# Tuning a minibinder against the acetolactate synthase small subunit

The target is the small, regulatory subunit of bacterial acetolactate synthase, an enzyme of branched-chain amino acid synthesis.

Target sequence: MRHVLSALVMNQPGVLAHISGMLASRAFNIDSLAVGETENPEFSRITFVVAGDDRVLDQARKQLEKIVTVVKVLDVSQEEYVERDLMLIKVKTENGTRSDVKELTEIFRGSIVGVGPEHVMIEISGQEKKLVAFVEVMRPYGIIELVRTGRIALTRGADSAVGE

The binder is a helical protein of 85 residues.

Starting sequence: DKNDLWKILKKIAARFIKFLDSDEEYDPEEVDEFIDQLQEVLTEVQELNADEGHDEDDRKVIRLLIRVIKVIIKVLKRFLEEEER

Co-folded model of the target and the binder:
């Protein structure tokens, strides 16, 4: 089962290394990790997508909360939330397929951000389901490579994770 | 022709993208209806693909349309299964 954890941390050197070390020592399978500053530059937010059962995850959450530089940990998947991910992908446009790839990119509301002689680079963002669908649609043309930021997630309510 | 096939693809994809981009809970009955409609279109397009009266450009778009419809159905069915668990 996959869980989305959100950790609010002090923006200090070594915090990420400490957290990832703890997760590795507990044999958690991290599918993705995204880090960025919050509206308060003293704090950063780390979003993890982790595979594991509920018991193991609850243990991880409790251990993370013991770290002095970790302000709060939330299992976002237990809440109503909004999620986004951003992908850059290079797709072959050999044999006259550029027009087709361009049309499909526009349909999925992506943007062409680079053009080469026989490929294009596409930016696309959205939920996991959208990115997976786009990859499958592009696969027959040939995918040279892709990169993703990893999922970020935010709970819907009016409250802030920090002090509300 | 190729323009007509692209028009069909764009229409189907627009409805799917609206679903994919929505953060709101979906109505399972609307999703079931969409799947049923897509399966009807898939059958029609597969019959068109079997017809040898098309040139190579049309056949490429027909095959693309089939692949896209199949991906959409797979994704929609997966959402319905996850809700029932």
């Amino acid at each position: 089962m996959r869980h989305v954890l959100s950790a609010l941390v002090m923006n200090q050197p070594g915090v990420l290394a400490h957290i990832s070390g703890m997760l590795a020592s507990r044999a958690f399978n991290i599918d993705s990790l995204a880090v960025g500053e919050t509206e308060n530059p003293e704090f950063s937010r780390i979003t993890f997508v982790v595979a594991g059962d509920d018991r193991v995850l609850d243990q991880a959450r409790k251990q993370l909360e013991k770290i002095v530089t970790v302000v709060k940990v939330l299992d976002v998947s237990q809440e109503e939330y909004v999620e986004r991910d951003l992908m850059l992908i290079k797709v072959k446009t050999e044999n006259g397929t550029r027009s087709d790839v361009k049309e499909l990119t526009e349909i999925f509301r992506g943007s062409i951000v680079g053009v080469g002689p026989e490929h294009v680079m596409i930016e696309i963002s959205g939920q996991e389901k959208k990115l997976v669908a786009f990859v499958e649609v592009m696969r027959p043309y040939g995918i040279i490579e892709l990169v993703r930021t990893g999922r970020i997630a935010l709970t819907r309510g009016a409250d802030s994770a920090v002090g509300e | 022709d190729k323009n007509d096939l692209w028009k069909i693809l764009k229409k189907i994809a627009a409805r799917f993208i609206k679903f994919l981009d929505s953060d709101e809970e979906y109505d399972p009955e609307e999703v079931d209806e969409f799947i049923d409609q897509l399966q009807e279109v898939l059958t029609e397009v597969q019959e068109l693909n079997a017809d040898e009266g098309h040139d190579e450009d049309d056949r490429k778009v027909i095959r693309l349309l089939i692949r896209v419809i199949k991906v959409i159905i797979k994704v929609l069915k997966r959402f319905l299964e996850e809700e029932e668990r």

The site spans two target helices, one bearing D100 to F108 and the other K129 to Y141, with nearby strand and loop residues. Every structure and binding change here is a computational prediction, not an observation.

Each design makes replacements in the parent, the best binder so far, and is compared with it.

## Design 1

Binder L64, in helix 3, packs against target L104. How does the L64→F variant bind compared with the parent?

Prediction: It binds more tightly and becomes the parent. F64 keeps target L104 and also reaches D100 and E103, so the larger ring probably covers this helix more fully.

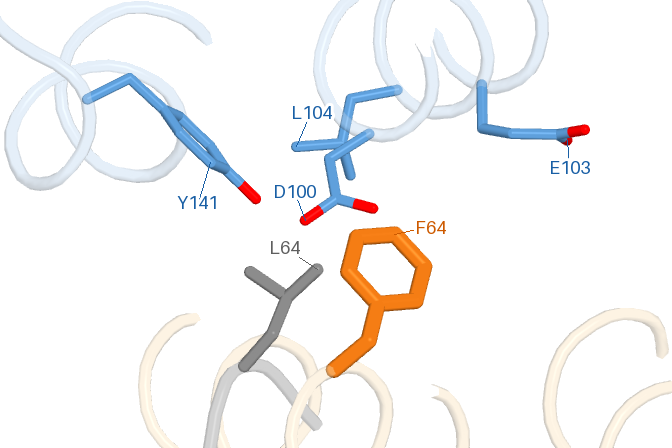
L64→F beside target D100, E103, L104 and Y141, with the old side chain gray, the new one orange and target residues blue. Here and below, any dashes link polar atoms that lie close in one sampled model; some don't hold up in repeat predictions, and the text doesn't count them.

## Design 2

Binder I17, in helix 1, rests on target I107 and F108. Would I17→W compromise the binder's hold?

Prediction: Yes, severely, and the parent stays. No reliable bound structure emerges. Tryptophan is presumably too bulky for this hydrophobic patch.

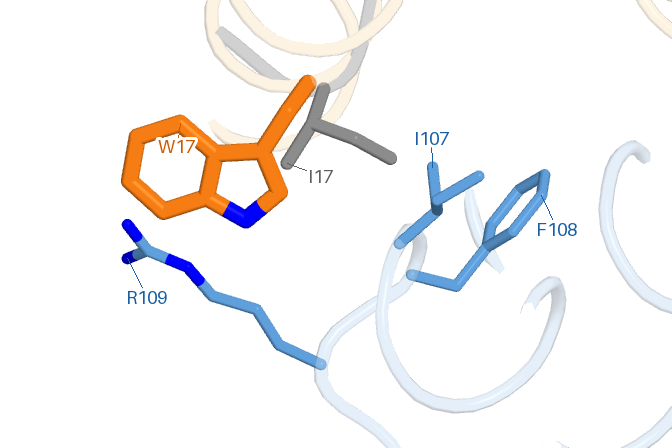
I17→W beside target I107, F108 and R109.

## Design 3

Binder D21, in helix 1, forms salt bridges with target R109 and K130 and a backbone hydrogen bond with Q127. Does D21→Y improve affinity?

Prediction: No, affinity drops sharply, so the replacement is discarded. The model cannot place the binder with confidence, plausibly because a neutral ring cannot pair with the two positive charges.

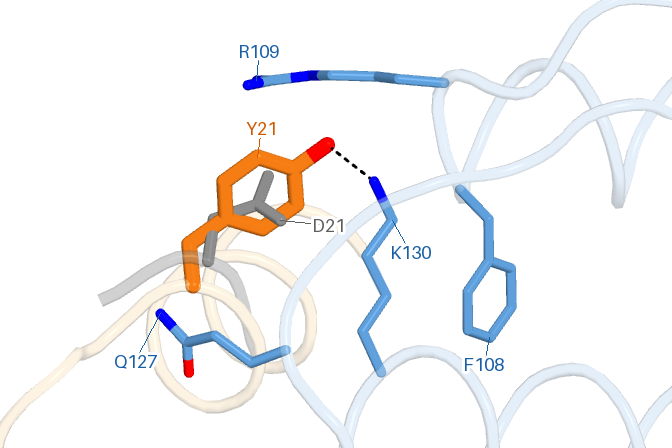
D21→Y beside target R109, Q127 and K130.

## Design 4

Binder D21 bridges target R109 and K130, while F64 covers target D100, E103 and L104. How should D21→V with F64→Y rank against the parent?

Prediction: Far below it, and neither is kept. The binding arrangement becomes uncertain. Losing the charge is a likely cause, but the added hydroxyl may also interfere.

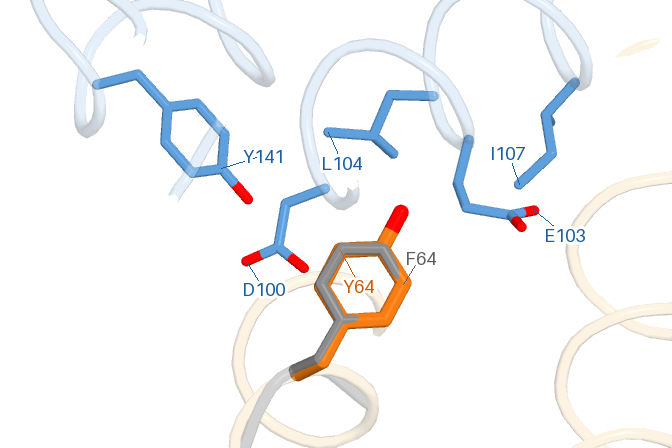
F64→Y, overlaid on the parent's pose, beside target D100, E103 and L104.

## Design 5

Binder F19, in helix 1, makes a backbone hydrogen bond with target K129. Does F19→I tend to improve or spoil binding?

Prediction: It seems to do neither, and F19 stays. The bond survives, as suits a backbone interaction, and a few packing contacts lost elsewhere have no evident cost.

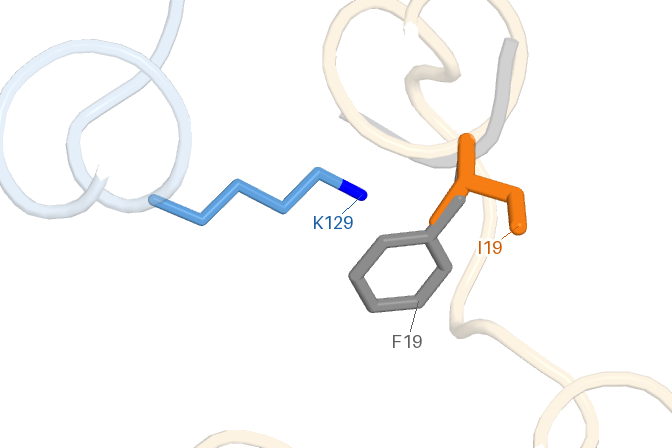
F19→I beside target K129.

## Design 6

Binder R85, the last residue, only grazes target M1. What does R85→K mean for target engagement?

Prediction: Probably no change, so the parent stands. K85 finds no lasting partner, suggesting that this tail contributes little.

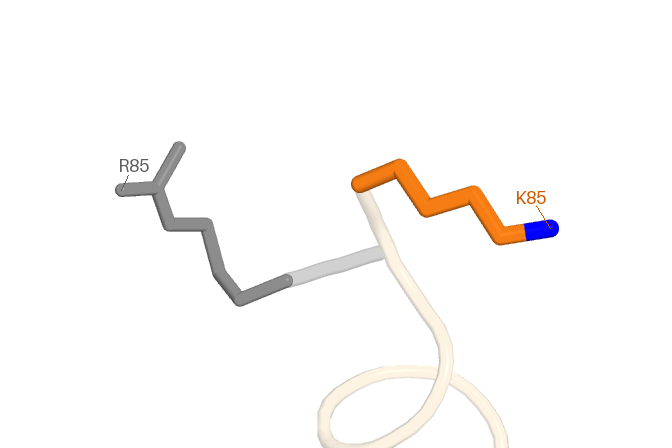
R85→K, with the parent overlaid on the new pose and no target residue close enough to draw.

## Design 7

Binder D23, in a loop, pairs with target R84 and R156, hydrogen-bonds to Q127 and touches V82. Binder F79, in helix 3, lies against target K129. How does the variant with D23→F and F79→Y bind?

Prediction: Much more weakly than the parent, which stays. No trustworthy complex forms. Removing an acid from between two arginines is the likelier cause, though the replacements are not tested separately.

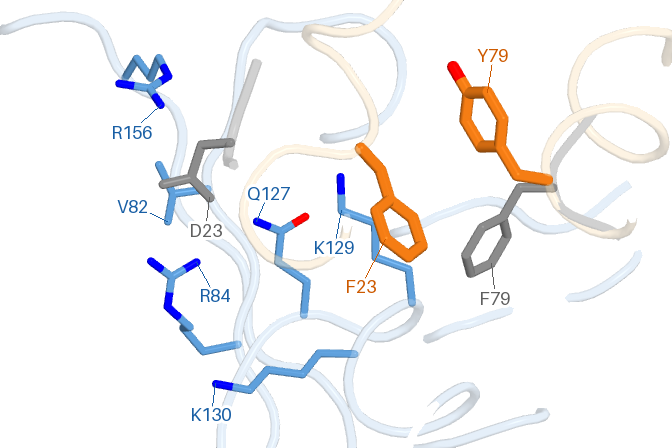
D23→F and F79→Y, overlaid on the parent's pose, beside target R84, Q127, K129 and R156.

## Design 8

Binder L20, in helix 1, nestles among target F108, K129, K130 and A133. Binder R67, in helix 3, pairs with target D100, touches P140 and hydrogen-bonds to Y141. Would L20→G with R67→G compromise the hold?

Prediction: Yes, badly, and both are dropped. The binder has no dependable placement. Glycine removes side-chain contacts and tends to destabilize helices, so either replacement could contribute.

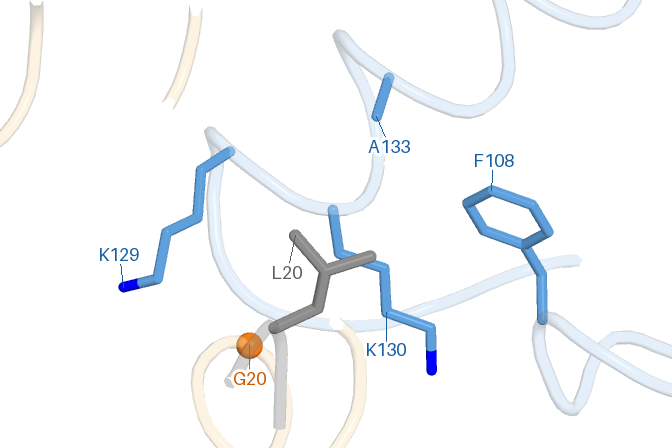
L20→G beside target F108, K129, K130 and A133.

## Design 9

Binder K10, in helix 1, has no stable target contact in this parent, and D21 bridges target R109 and K130. Does K10→R with D21→E improve affinity?

Prediction: Yes, greatly, and both pass into the new parent. E21 keeps the salt bridges and adds packing against target K130, while R10 has no regular partner. A longer acid may fit better, but the gain belongs to the pair.

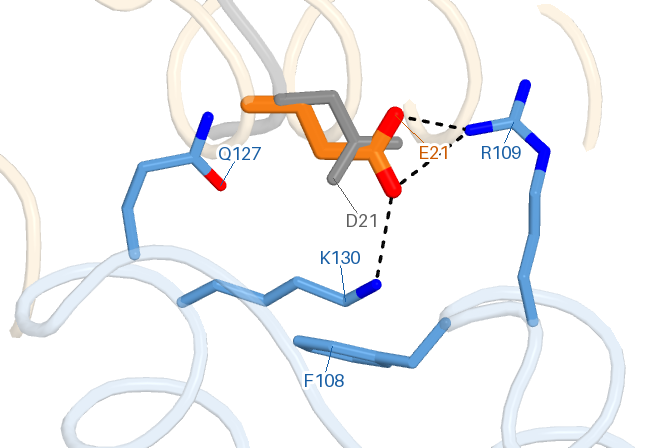
D21→E beside target R109, Q127 and K130.

## Design 10

Binder R78, in helix 3, forms a salt bridge with target E136. How should R78→M rank against the parent?

Prediction: About level, so R78 remains. Methionine only brushes target V132 and E136. The bridge appears dispensable, perhaps because it is exposed to water.

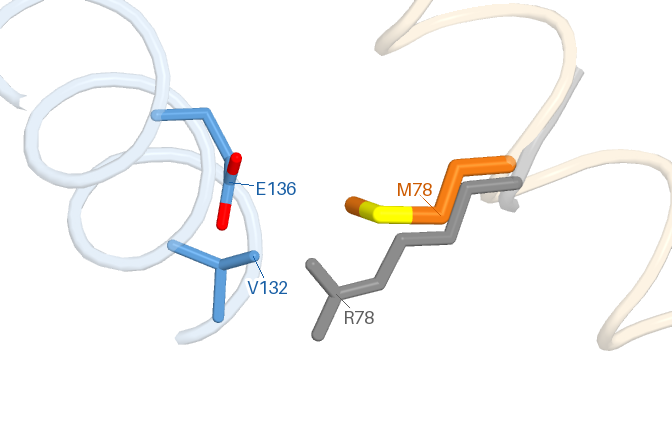
R78→M beside target V132 and E136.

## Design 11

Binder F79 now lies against target K129 and V132. Does F79→E tend to improve or spoil binding?

Prediction: It tends to spoil it, and F79 stays. Glutamate touches target K129 without forming a salt bridge and loses V132, suggesting that nonpolar packing matters more here than opposite charge.

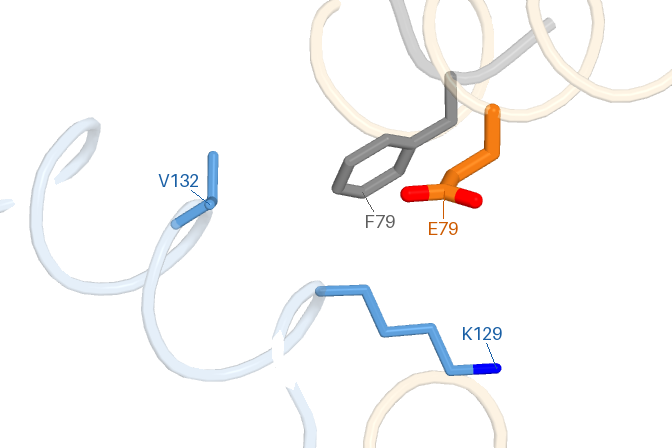
F79→E beside target K129 and V132.

## Design 12

Binder R67 pairs with target D100 and hydrogen-bonds to Y141. What does R67→E mean for engagement?

Prediction: Probably no change, and the parent is retained. E67 makes no persistent contact, so the arginine's interactions seem to add little overall.

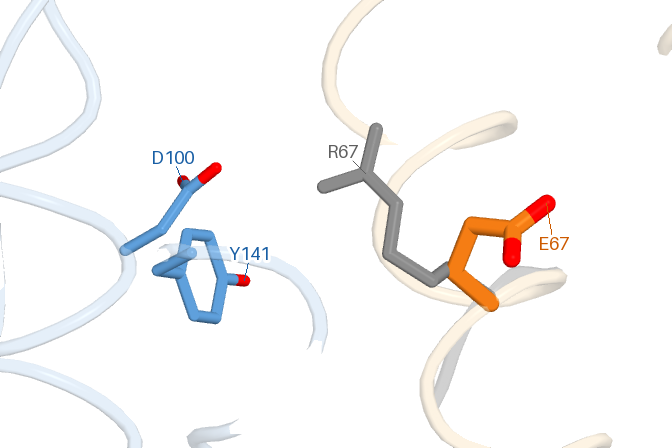
R67→E beside target D100 and Y141.

## Design 13

Binder K60, in helix 3, has no regular target partner, while R67 meets target D100 and Y141. How does the variant with K60→H and R67→Q bind?

Prediction: More tightly than the parent, which it replaces. H60 hydrogen-bonds to target D100, and Q67 keeps the bond to Y141 while packing on P140. Sharing out these partners may help, though neither replacement can be credited alone.

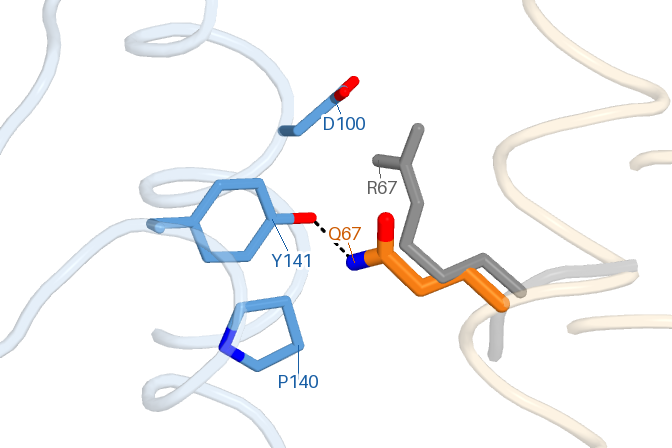
R67→Q beside target D100, P140 and Y141.

## Design 14

Binder Q67 contacts target P140 and Y141, and V75, in helix 3, rests on target A133 and E136. Would Q67→I with V75→R compromise the hold?

Prediction: Yes, greatly, and neither is kept. I67 loses the hydrogen bond and hardly reaches target P140. R75 keeps valine's partners, but binder R78 loses target E136 and binder F79 loses target V132. Crowding by arginine may contribute.

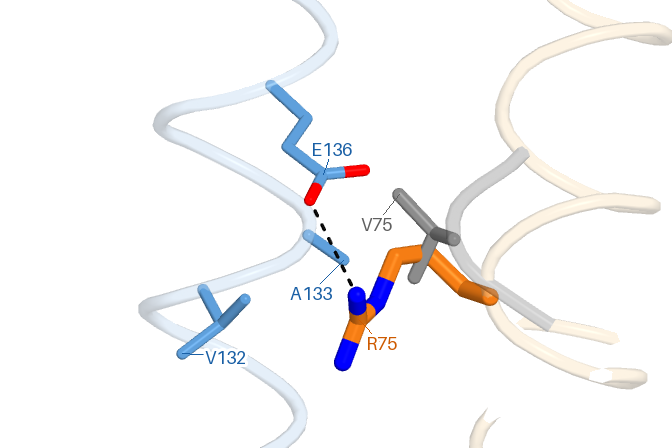
V75→R beside target V132, A133 and E136.

## Design 15

Binder V75 sits against target A133 and E136. Does V75→Q alone improve affinity?

Prediction: No, affinity drops, and valine stays. Q75 keeps both partners, but binder K74 loses its bridge to target E136, and binder F19 and F79 lose packing. A longer, polar side chain probably unsettles this close fit.

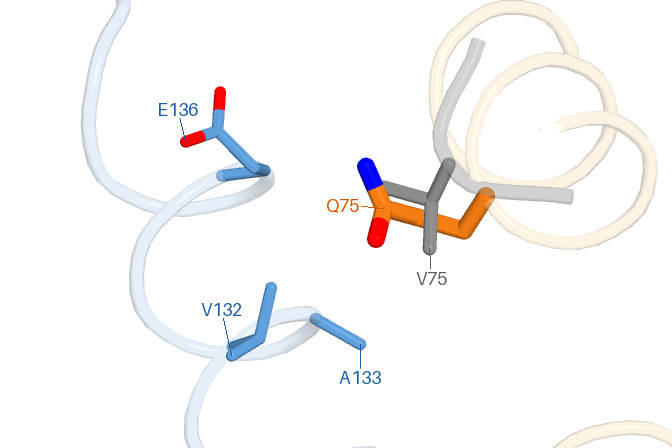
V75→Q beside target V132, A133 and E136.

## Design 16

Binder K70, in helix 3, has no sustained target contact. How should K70→Q rank against the parent?

Prediction: Level with it, so K70 remains. Glutamine finds no partner either, consistent with a position outside the interface.

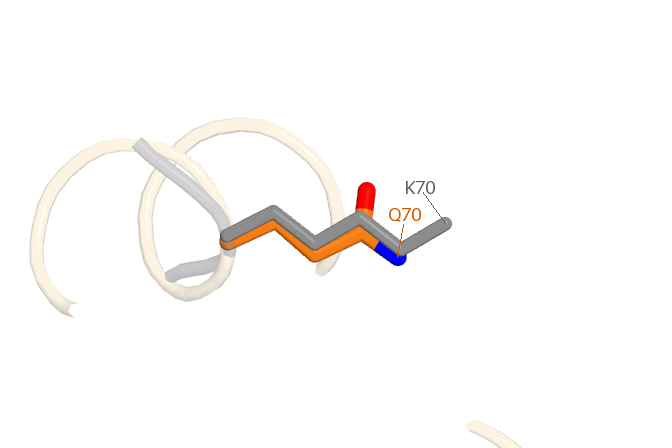
K70→Q, with no target residue close enough to draw.

## Design 17

Binder S22, in a loop, makes a backbone hydrogen bond with target K129, and V75 touches target A133 and E136. Does S22→D with V75→Q tend to improve or spoil binding?

Prediction: It spoils it markedly, and the parent stands. Both positions keep their contacts, but binder K74 and R78 lose their bridges to target E136. The drop exceeds that of V75→Q alone, suggesting an added cost from S22→D, although its own contacts do not show why.

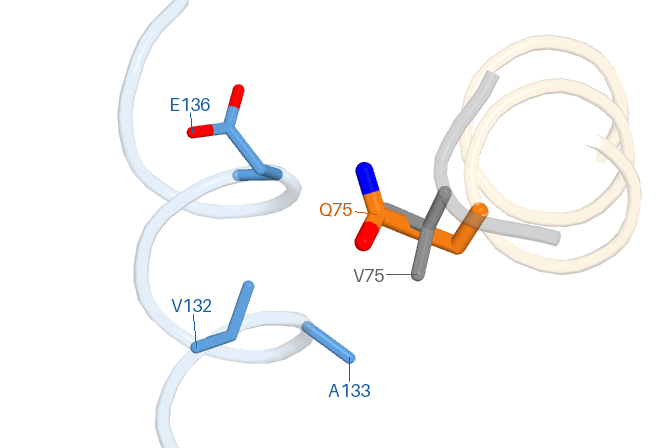
V75→Q, in the variant also carrying S22→D, beside target V132, A133 and E136.

## The best design and what the target wants

Design 13 is the best overall, carrying K10→R, D21→E, K60→H, L64→F and R67→Q. Its complex is modelled with confidence, and it is predicted to bind far better than the starting binder.

Final sequence: DKNDLWKILRKIAARFIKFLESDEEYDPEEVDEFIDQLQEVLTEVQELNADEGHDEDDRHVIRFLIQVIKVIIKVLKRFLEEEER

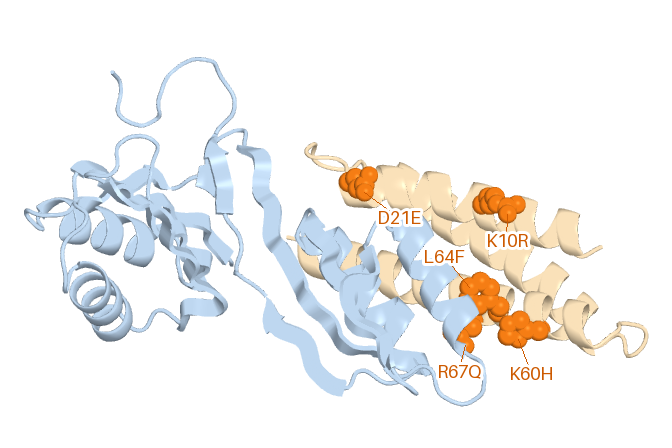
The final complex, with the target pale blue, the binder pale orange and side chains that differ from the start as orange spheres.

The predictions favor acids at binder positions 21 and 23, facing target R109 and K130, and R84 and R156, respectively. The best design has glutamate at 21 and aspartate at 23.

They also favor nonpolar side chains of fitting size: I17 and L20 around target F108, F64 over target L104, compact V75 against target A133, and F79 on target K129 and V132. Binder H60 and Q67 together supply hydrogen bonds to target D100 and Y141. Positions 19, 70, 78 and 85 tolerate the replacements tried, as does 67 with glutamate.

The modelled results argue against tryptophan at 17, long polar residues at 75, glutamate at 79 and losing the charge at 21. More tentatively, since these changes come only in pairs, they discourage glycine at 20, aspartate at 22 and removing the acid at 23.